# Shaping a minibinder against a DUF4352 domain

The target, a DUF4352 domain-containing protein from an Acidimicrobiia bacterium: MFRLRRSQASVLLVVVMAACVGGCSDPGNDVTFAVSAGSCTHDGQSDIKRRPNVGIINESDREVGIKLWVVPAGTTAADVEDGDYDGIQPTGIAFADPFDQSGSGLGVSLERGNRIMIECFYADVPSIEGTLSRAFFDVPLD

The starting 76-residue minibinder: GRVELIIRYDKEEKLYIVEREGDPSSYKEKHFFRYLVHLLPDFNAELIFDIVNSFFAAGKDVLLILEDGEVILKPA

Structure prediction before any mutation:
Amino acid sequence: MFRLRRSQASVLLVVVMAACVGGCSDPGNDVTFAVSAGSCTHDGQSDIKRRPNVGIINESDREVGIKLWVVPAGTTAADVEDGDYDGIQPTGIAFADPFDQSGSGLGVSLERGNRIMIECFYADVPSIEGTLSRAFFDVPLD
Amino acid sequence: GRVELIIRYDKEEKLYIVEREGDPSSYKEKHFFRYLVHLLPDFNAELIFDIVNSFFAAGKDVLLILEDGEVILKPA
């Protein structure tokens, strides 16, 4: 079995080996959300890959998270009202502690052409009370 | 719809490993509890967390199924 964390630590050669040159086995985040005092923003990209790594840089004193849903094609922020997704399980969720950062794969496998909504939220309150922003992305057709 | 998770615990790293449709995600304990709260808002996250840990104490991984408004927890 090959696990990224373990191979970087215990492979005899880490092998990392193996395979990689520069930046090896250290996948950068595909999108990063920055949280400060009541605000959550990202770098303005509109595409996301099928198995995204999502980063959170949390410069607030509260625990934050992101939630990901697949939404209908063409959905925009104007189409989504508060509460619309309260009863729909998100496809992926990730968290960051106060004054810390995180980066992880969300455990999701998206399809080409999917449209994705990512909500950024304060995680220490009920989900409907903590939403900071909504961002939309498309998985390229290739 | 139906949600199906396989949950296991990595004692060495102290991480909860959640597999949904292939790729795993991992959470330290505090974040795994938050994950249950935010994934399953209509259910008692503390109870589910305790049940999950009781399976780990018995040496079992967990299959969690959410379907038709019910959560089922059983050995994976």
């Amino acid at each position: 079995m090959f696990r990224l964390r373990r191979s970087q630590a215990s492979v005899l050669l880490v092998v990392v080996m193996a395979a990689c040159v520069g930046g090896c086995s250290d996948p950068g985040n595909d999108v990063t959300f920055a949280v400060s005092a009541g605000s959550c923003t990202h770098d303005g990209q509109s595409d996301i890959k099928r198995r995204p790594n999502v980063g959170i840089i949390n410069e607030s004193d509260r625990e934050v998270g992101i939630k990901l849903w697949v939404v209908p094609a063409g959905t925009t922020a104007a189409d989504v009202e508060d509460g619309d997704y309260d009863g729909i399980q998100p496809t992926g969720i990730a968290f960051a502690d106060p004054f810390d950062q995180s980066g992880s794969g969300l455990g999701v496998s998206l399809e080409r052409g999917n449209r994705i909504m990512i909500e950024c939220f304060y995680a220490d309150v009920p989900s409907i009370e903590g939403t900071l922003s909504r961002a939309f992305f498309d998985v390229p057709l290739d | 719809g139906r949600v199906e998770l396989i949950i296991r615990y990595d004692k060495e790293e102290k991480l909860y490993i959640v597999e949904r449709e292939g790729d795993p995600s991992s959470y330290k304990e505090k974040h795994f509890f938050r994950y249950l709260v935010h994934l399953l808002p209509d259910f008692n996250a503390e109870l589910i967390f305790d049940i999950v840990n009781s399976f780990f104490a018995a040496g079992k991984d967990v299959l969690l199924i959410l379907e038709d408004g019910e959560v089922i927890l059983k050995p994976a």

The site centers on the target's strand residues Ile93 and Phe95. They are flanked by its loop residues Gln89 and Pro90 and by the acidic Glu63 and Asp97. The binder meets this surface with its first helix and neighboring strands.

All structures and binding outcomes here are computed predictions, with no experiment behind them. Each mutant is made from and compared with the reference, the best design so far.

## The binder's second and third strands

The binder's Arg20, in strand 2, hydrogen-bonds to the backbone of the target's Pro90 and Thr91 and rests against Thr91. Is predicted binding gained or reduced with R20L? Sharply reduced. The mutant finds no reliable docking position, probably because leucine's side chain cannot donate hydrogen bonds to that exposed backbone.

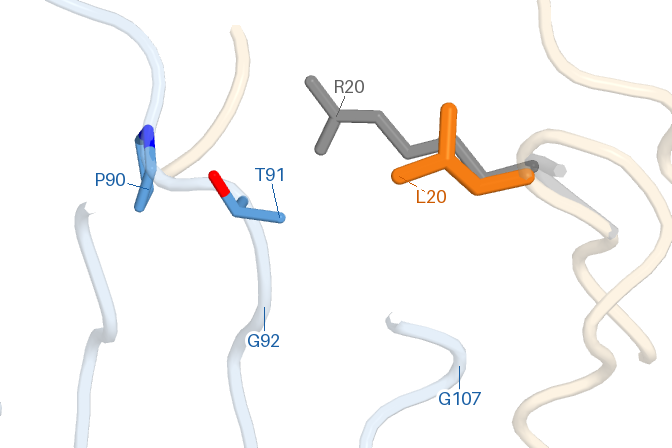
R20L on the reference pose, with the old side chain gray, the new one orange, and the target's Pro90, Thr91, Gly92 and Gly107 blue. These views use one predicted model apiece and draw its polar contacts as dashes; some don't hold up in repeat predictions, and the text doesn't count them.

Pro24, in the binder's strand 3, only grazes the target's Gly107. Does P24S hurt predicted binding? No, it helps, and this mutant becomes the reference. The serine makes no lasting contact, but the binder shifts. Its Asp23 trades a salt bridge with the target's Arg51 for hydrogen bonds to the target's Ser109, while its Arg20 releases Thr91. Removing a rigid proline may let the strand settle more comfortably.

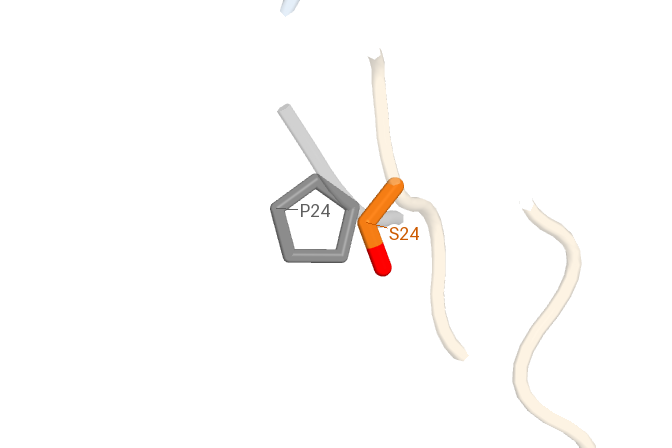
P24S, with no target residue near enough to be drawn.

## The histidines of the binder's helix

The binder's His38 lies against the target's Lys67, Phe95, Phe121 and Ala123, and hydrogen-bonds to Ser127 and the Ala123 backbone. What happens to modelled binding with H38F? It gets much weaker. The binder moves, and the new ring lands on the target's Pro90, Gly92 and Ile93. Histidine's usual niche seems to need a ring that can also form hydrogen bonds.

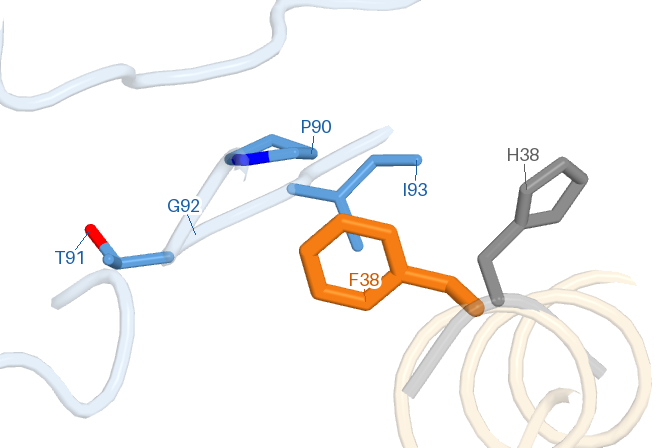
H38F near the target's Pro90, Thr91, Gly92 and Ile93, with the old binder laid onto the new pose.

The binder's His31 touches the target's Phe95 and hydrogen-bonds to its Asp97. Would you expect H31I to push predicted affinity up or down? Down. Isoleucine contacts the target's Phe95 and Glu63 in a shifted pose, but the bond to Asp97 is gone. A purely nonpolar side chain is probably a poor neighbor for these acids.

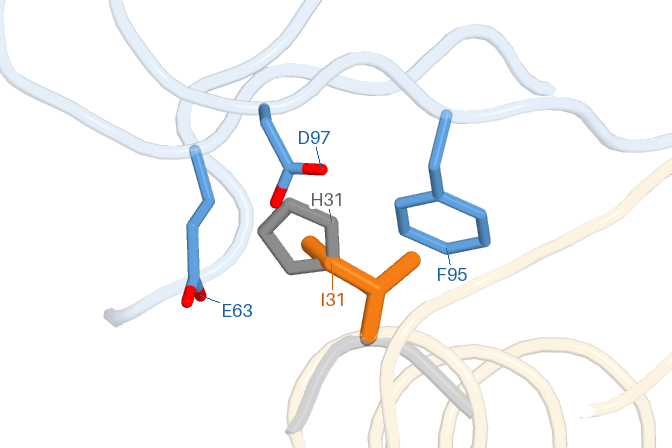
H31I by the target's Glu63, Phe95 and Asp97, with the old binder laid onto the new pose.

## Around the target's Gln89 and Ile93

The binder's Val3, in strand 1, touches the target's Gln89. Its Leu39, in the helix, covers the target's Gln89, Pro90 and Ile93 and makes a backbone hydrogen bond to Gln89. Is V3I + L39F deleterious to predicted binding? No, it is advantageous, and both swaps enter the reference. The partners stay the same, so the larger nonpolar side chains may simply fit more snugly. Neither swap can be credited alone.

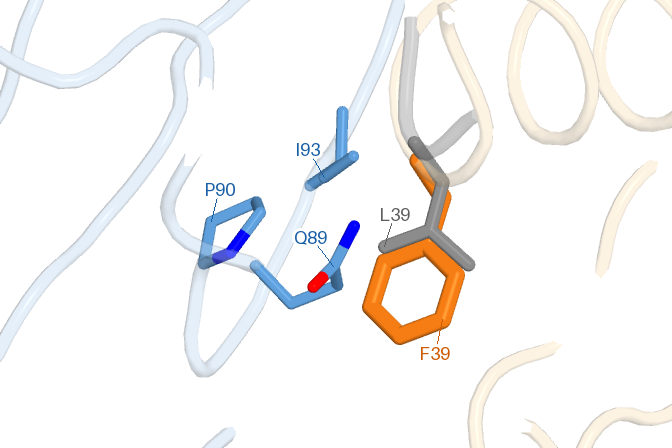
L39F beside the target's Gln89, Pro90 and Ile93.

The binder's Arg20 now bonds to the backbone of the target's Pro90, while its Tyr35 (helix) and Leu66 (strand 4) touch the target's Ile93 and Gln89, respectively. Is computed binding gained or reduced with R20V + Y35L + L66F? Greatly reduced, and no dependable pose emerges. Given R20L, losing the arginine could be enough, though the other swaps may contribute.

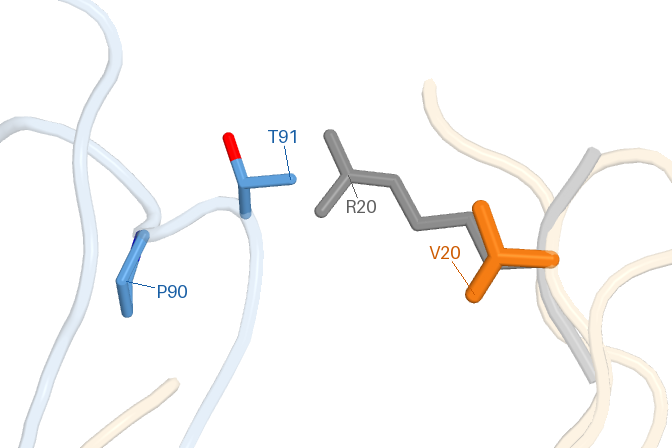
R20V on the reference pose, near the target's Pro90 and Thr91.

The binder's Phe39 spans the target's Gln89, Pro90 and Ile93. Does F39T hurt predicted binding? Yes, it does. Threonine still reaches Pro90 and Ile93, but as the binder shifts, both this position and Leu66 lose the target's Gln89. A small, polar side chain probably leaves the patch underfilled.

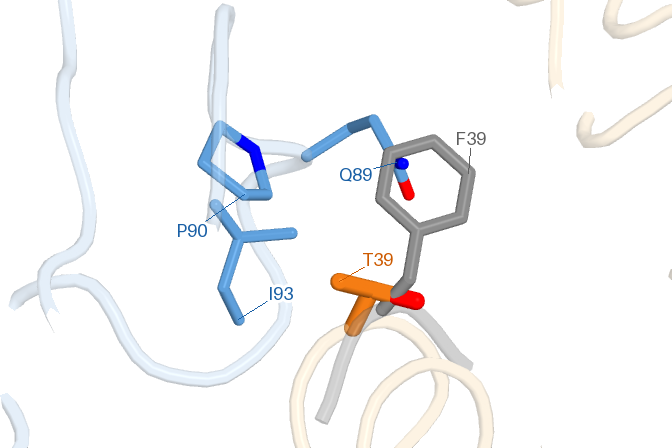
F39T beside the target's Gln89, Pro90 and Ile93.

The binder's Tyr35 and Phe39, one helical turn apart, both lean on the target's Ile93. What happens to modelled binding with Y35P + F39M? It falls steeply, leaving no trustworthy pose. Proline lacks the backbone hydrogen that a helix needs and is the likelier cause, although methionine is not tested separately.

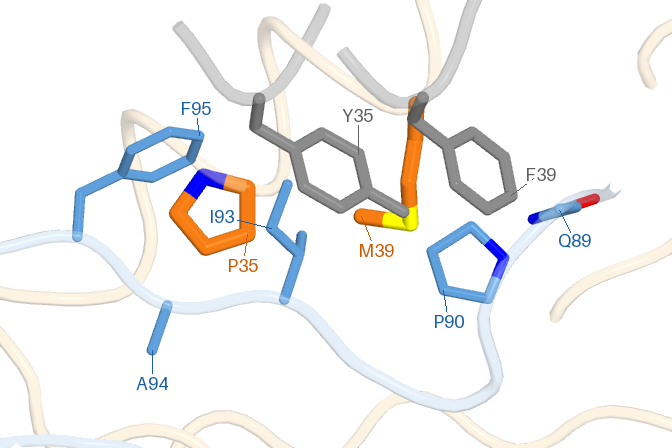
Y35P + F39M near the target's Gln89, Pro90, Ile93, Ala94 and Phe95.

On the target, the binder's Tyr35 touches just Ile93. Do you think Y35W moves predicted affinity up or down? Neither, it seems, so the reference stands. Tryptophan keeps Ile93 and reaches the target's Phe95 as the pose shifts. There appears to be room for a larger ring, but an extra contact need not bring a gain.

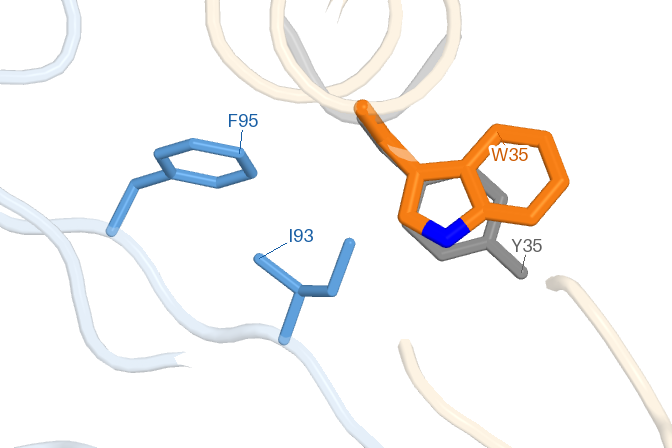
Y35W beside the target's Ile93 and Phe95.

## The helix's basic residues and strand 1

Lys30, in the binder's helix, forms a salt bridge with the target's Asp97. Is K30R deleterious to computed binding? No, it is about neutral, and lysine stays. The pose adjusts, and arginine lies against the target's Glu63 instead. Keeping a positive charge near these acids may matter more than the exact pairing.

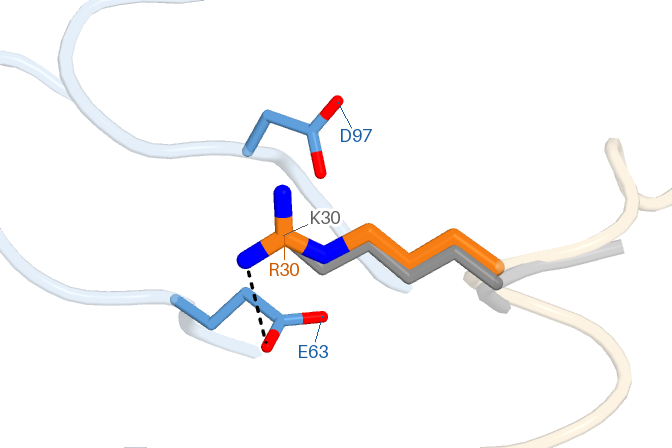
K30R near the target's Glu63 and Asp97.

The binder's Arg34 pairs with the target's Glu63 and touches its Phe95 and Asp124, while the binder's Phe39 covers the patch around Pro90. Is predicted binding gained or reduced with R34V + F39W? Reduced, by a wide margin. Valine keeps only Phe95, whereas tryptophan retains the old contacts and adds a hydrogen bond to the Pro90 backbone. Tryptophan may be too bulky, or branched valine may suit the helix poorly, but the contacts do not settle it.

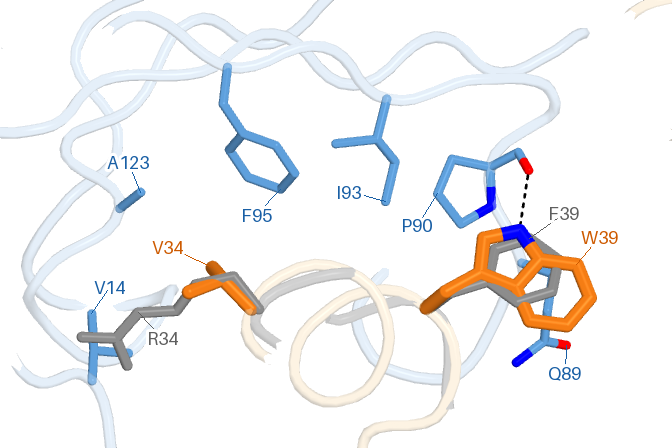
R34V + F39W near the target's Gln89, Pro90, Ile93, Phe95 and Ala123, with the old binder laid onto the new pose.

Consider the binder's Arg34 alone, with its salt bridge to the target's Glu63. Does R34D hurt modelled binding? No, it is essentially unchanged, and the reference is kept. In a shifted pose, aspartate still touches the target's Phe95 and sits near Glu63 despite their like charges. The salt bridge appears dispensable.

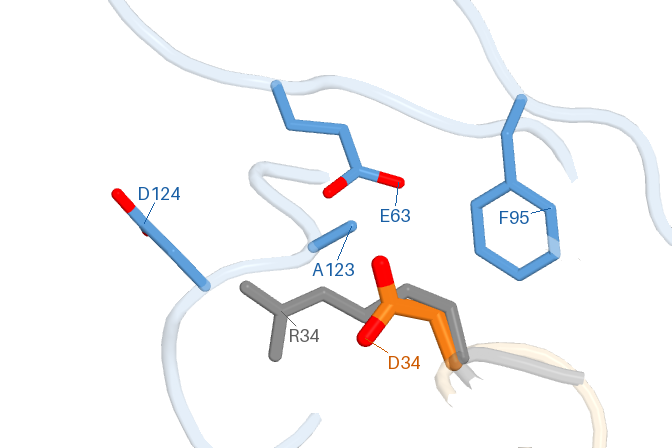
R34D among the target's Glu63, Phe95, Ala123 and Asp124.

In strand 1, the binder's Ile3 rests on the target's Gln89. What happens to predicted binding with I3L? Very little, so isoleucine remains. Leucine makes the same contact, suggesting that either nonpolar shape serves.

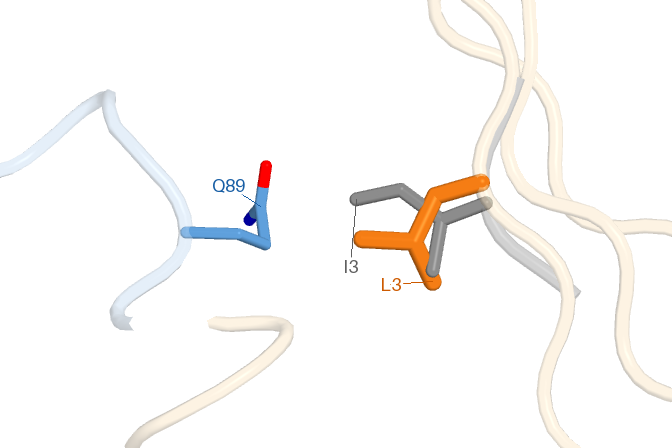
I3L beside the target's Gln89.

## Across the binding face

The binder's Tyr27, in strand 3, hydrogen-bonds to the backbone of the target's Ile93 and lies on Phe95. Its Lys30 and Arg34 pair with the target's Asp97 and Glu63. Would Y27I + K30Y + R34Y push predicted affinity up or down? Far down. The binder shifts, and positions 27 and 30 lose steady contact, although the new Tyr34 touches the target's Glu63, Phe95, Ala123 and Asp124. Since position 34 tolerates even a charge reversal, the losses at 27 and 30 are the likelier explanation.

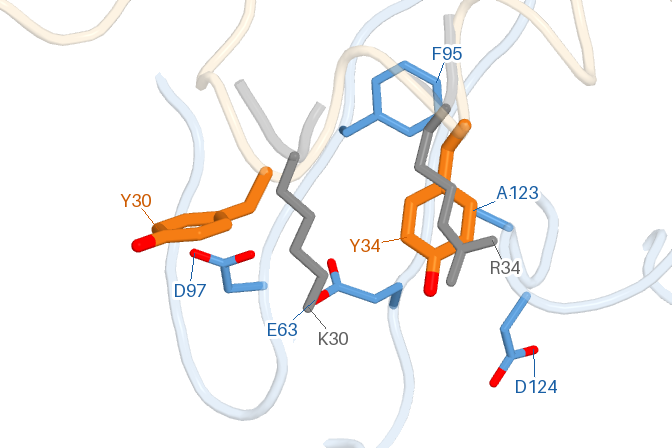
K30Y + R34Y near the target's Glu63, Phe95, Asp97, Ala123 and Asp124.

The binder's loop residue Lys28 and its His31 both engage the target's Asp97, and its His38 bonds to the backbone of the target's Ala123. Is K28Y + H31V + H38I deleterious to computed binding? Yes, severely, and no convincing complex forms. None of the new side chains can reproduce the charge pairing or the histidines' bonds. That fits the earlier histidine mutants, though the blame cannot be divided.

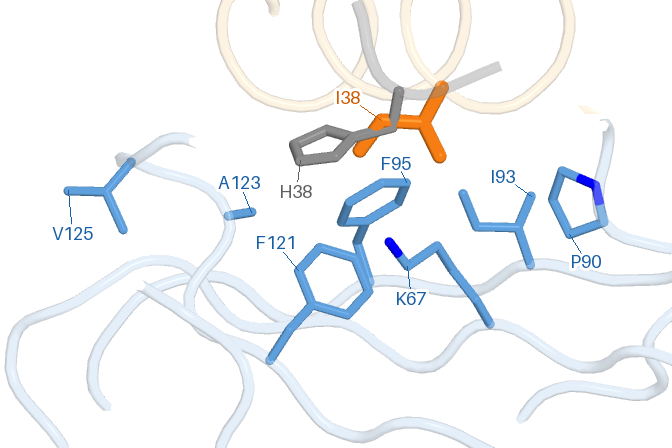
H38I near the target's Lys67, Ile93, Phe95, Phe121, Ala123 and Val125.

In the binder's strand 3, Asp23 hydrogen-bonds to the target's Ser109, and Ser25 brushes its Gly107. The binder's Arg34 still pairs with the target's Glu63. Is predicted binding gained or reduced with D23N + S25A + R34L? Gained, and all three swaps join the reference.

The pose shifts, and Asn23 lies along the target's Gly107, Val108 and Ser109 without the earlier hydrogen bonds. Ala25 just skims the target's Leu106, and Leu34 sits against its Glu63 and Phe95. The binder's His31 gains a hydrogen bond to Glu63. Leucine suits both a helix and an aromatic neighbor, but any of the swaps could be responsible.

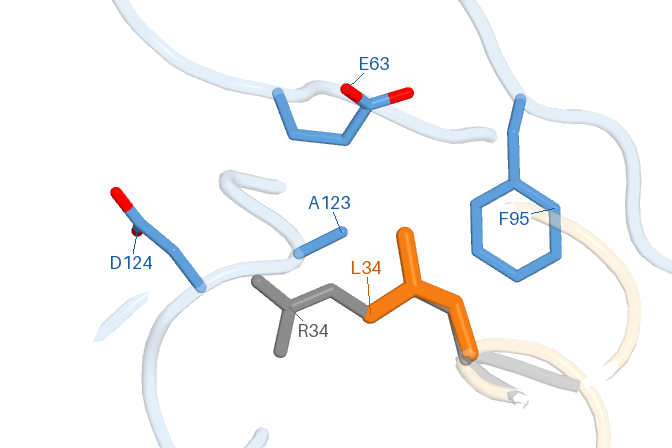
R34L among the target's Glu63, Phe95, Ala123 and Asp124.

The binder's Lys28 forms a salt bridge with the target's Asp97, and its Lys30 now pairs with both Glu63 and Asp97. Does K28Y + K30R hurt modelled binding? Yes, it weakens it. Arginine keeps both bridges in a shifted pose, while tyrosine finds no steady partner. K30R was neutral on an earlier reference, so the lost charge at 28 is the probable cause.

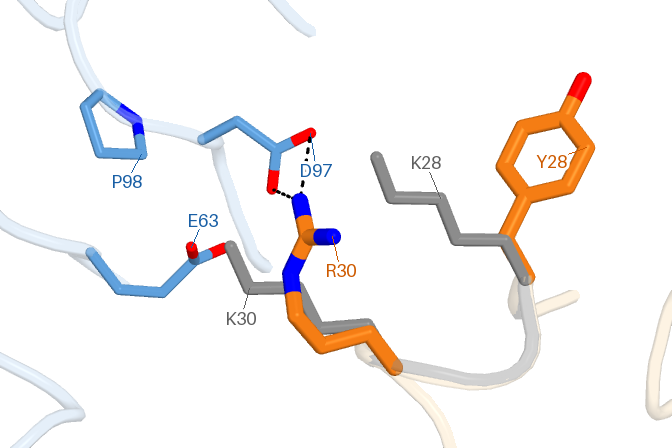
K28Y + K30R near the target's Glu63, Asp97 and Pro98.

The binder's Tyr27 holds the target's Ile93 backbone and Phe95, and its Lys30 bridges the two acids. What happens to predicted binding with Y27P + K30Y? It drops drastically, with no credible docking position. Both the tyrosine's hydrogen bond and the lysine's charge are removed, and proline may also distort the strand.

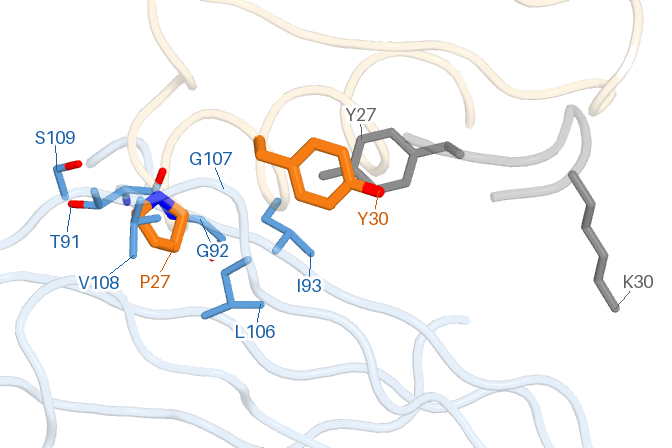
Y27P + K30Y on the reference pose, with the target's Thr91 to Ile93 and Leu106 to Ser109.

The binder's Ile3 and Phe39 both touch the target's Gln89, with Phe39 also covering Pro90 and Ile93. Do you expect I3E + F39L to send predicted affinity up or down? Down. The pose shifts and glutamate loses hold of Gln89, while leucine keeps the same partners as phenylalanine. A charge at 3, less bulk at 39, or both may be at fault.

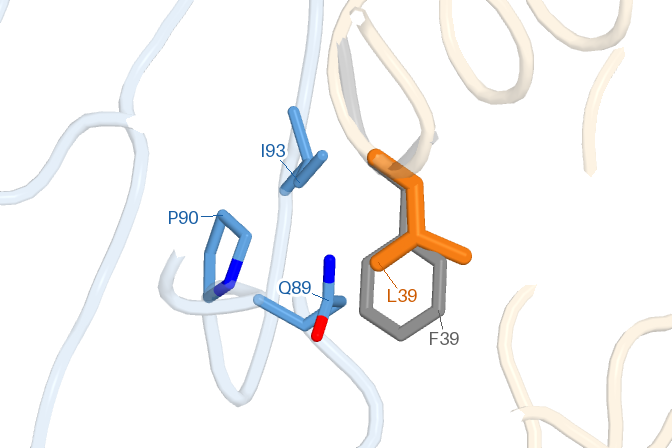
F39L beside the target's Gln89, Pro90 and Ile93, with the old binder laid onto the new pose.

## The whole interface

The best design carries V3I + D23N + P24S + S25A + R34L + L39F. It is predicted to bind far better than the start, with a confidently modelled interface.

Its sequence: GRIELIIRYDKEEKLYIVEREGNSASYKEKHFFLYLVHFLPDFNAELIFDIVNSFFAAGKDVLLILEDGEVILKPA

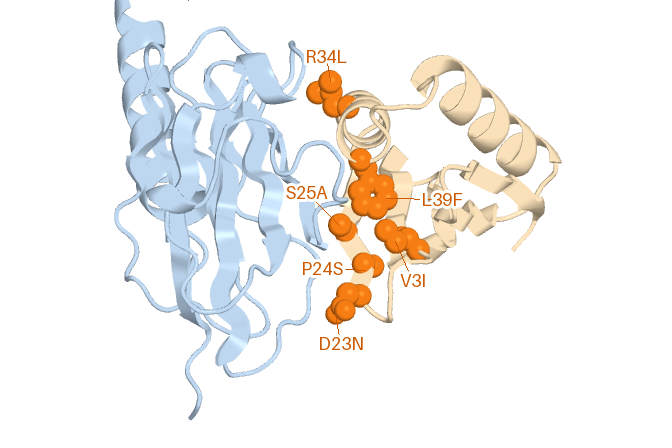
The final complex, with the target pale blue, the binder pale orange, and side chains that differ from the start as orange spheres.

The predictions favor a binder that covers the target's Pro90, Ile93 and Phe95 with sizable side chains. That means phenylalanine at binder position 39 and tyrosine or tryptophan at 35, with isoleucine or leucine at 3 against the target's Gln89. Position 34 needs no positive charge, and leucine serves there in the best design. Serine is preferred to proline at 24.

Around that core, the models favor specific polar partners. The binder's Arg20, Tyr27 and His38 bond to the target's backbone at Pro90, Ile93 and Ala123, respectively. The binder's Lys28, His31 and a basic residue at 30 meet the target's acidic Glu63 and Asp97. The evidence is most direct for Arg20 and the two histidines, each of which was swapped alone.

The predictions argue against replacing these polar anchors with nonpolar side chains or shrinking position 39 to threonine. From combined swaps, they also caution against proline at 27 or 35, glutamate at 3 and tryptophan at 39.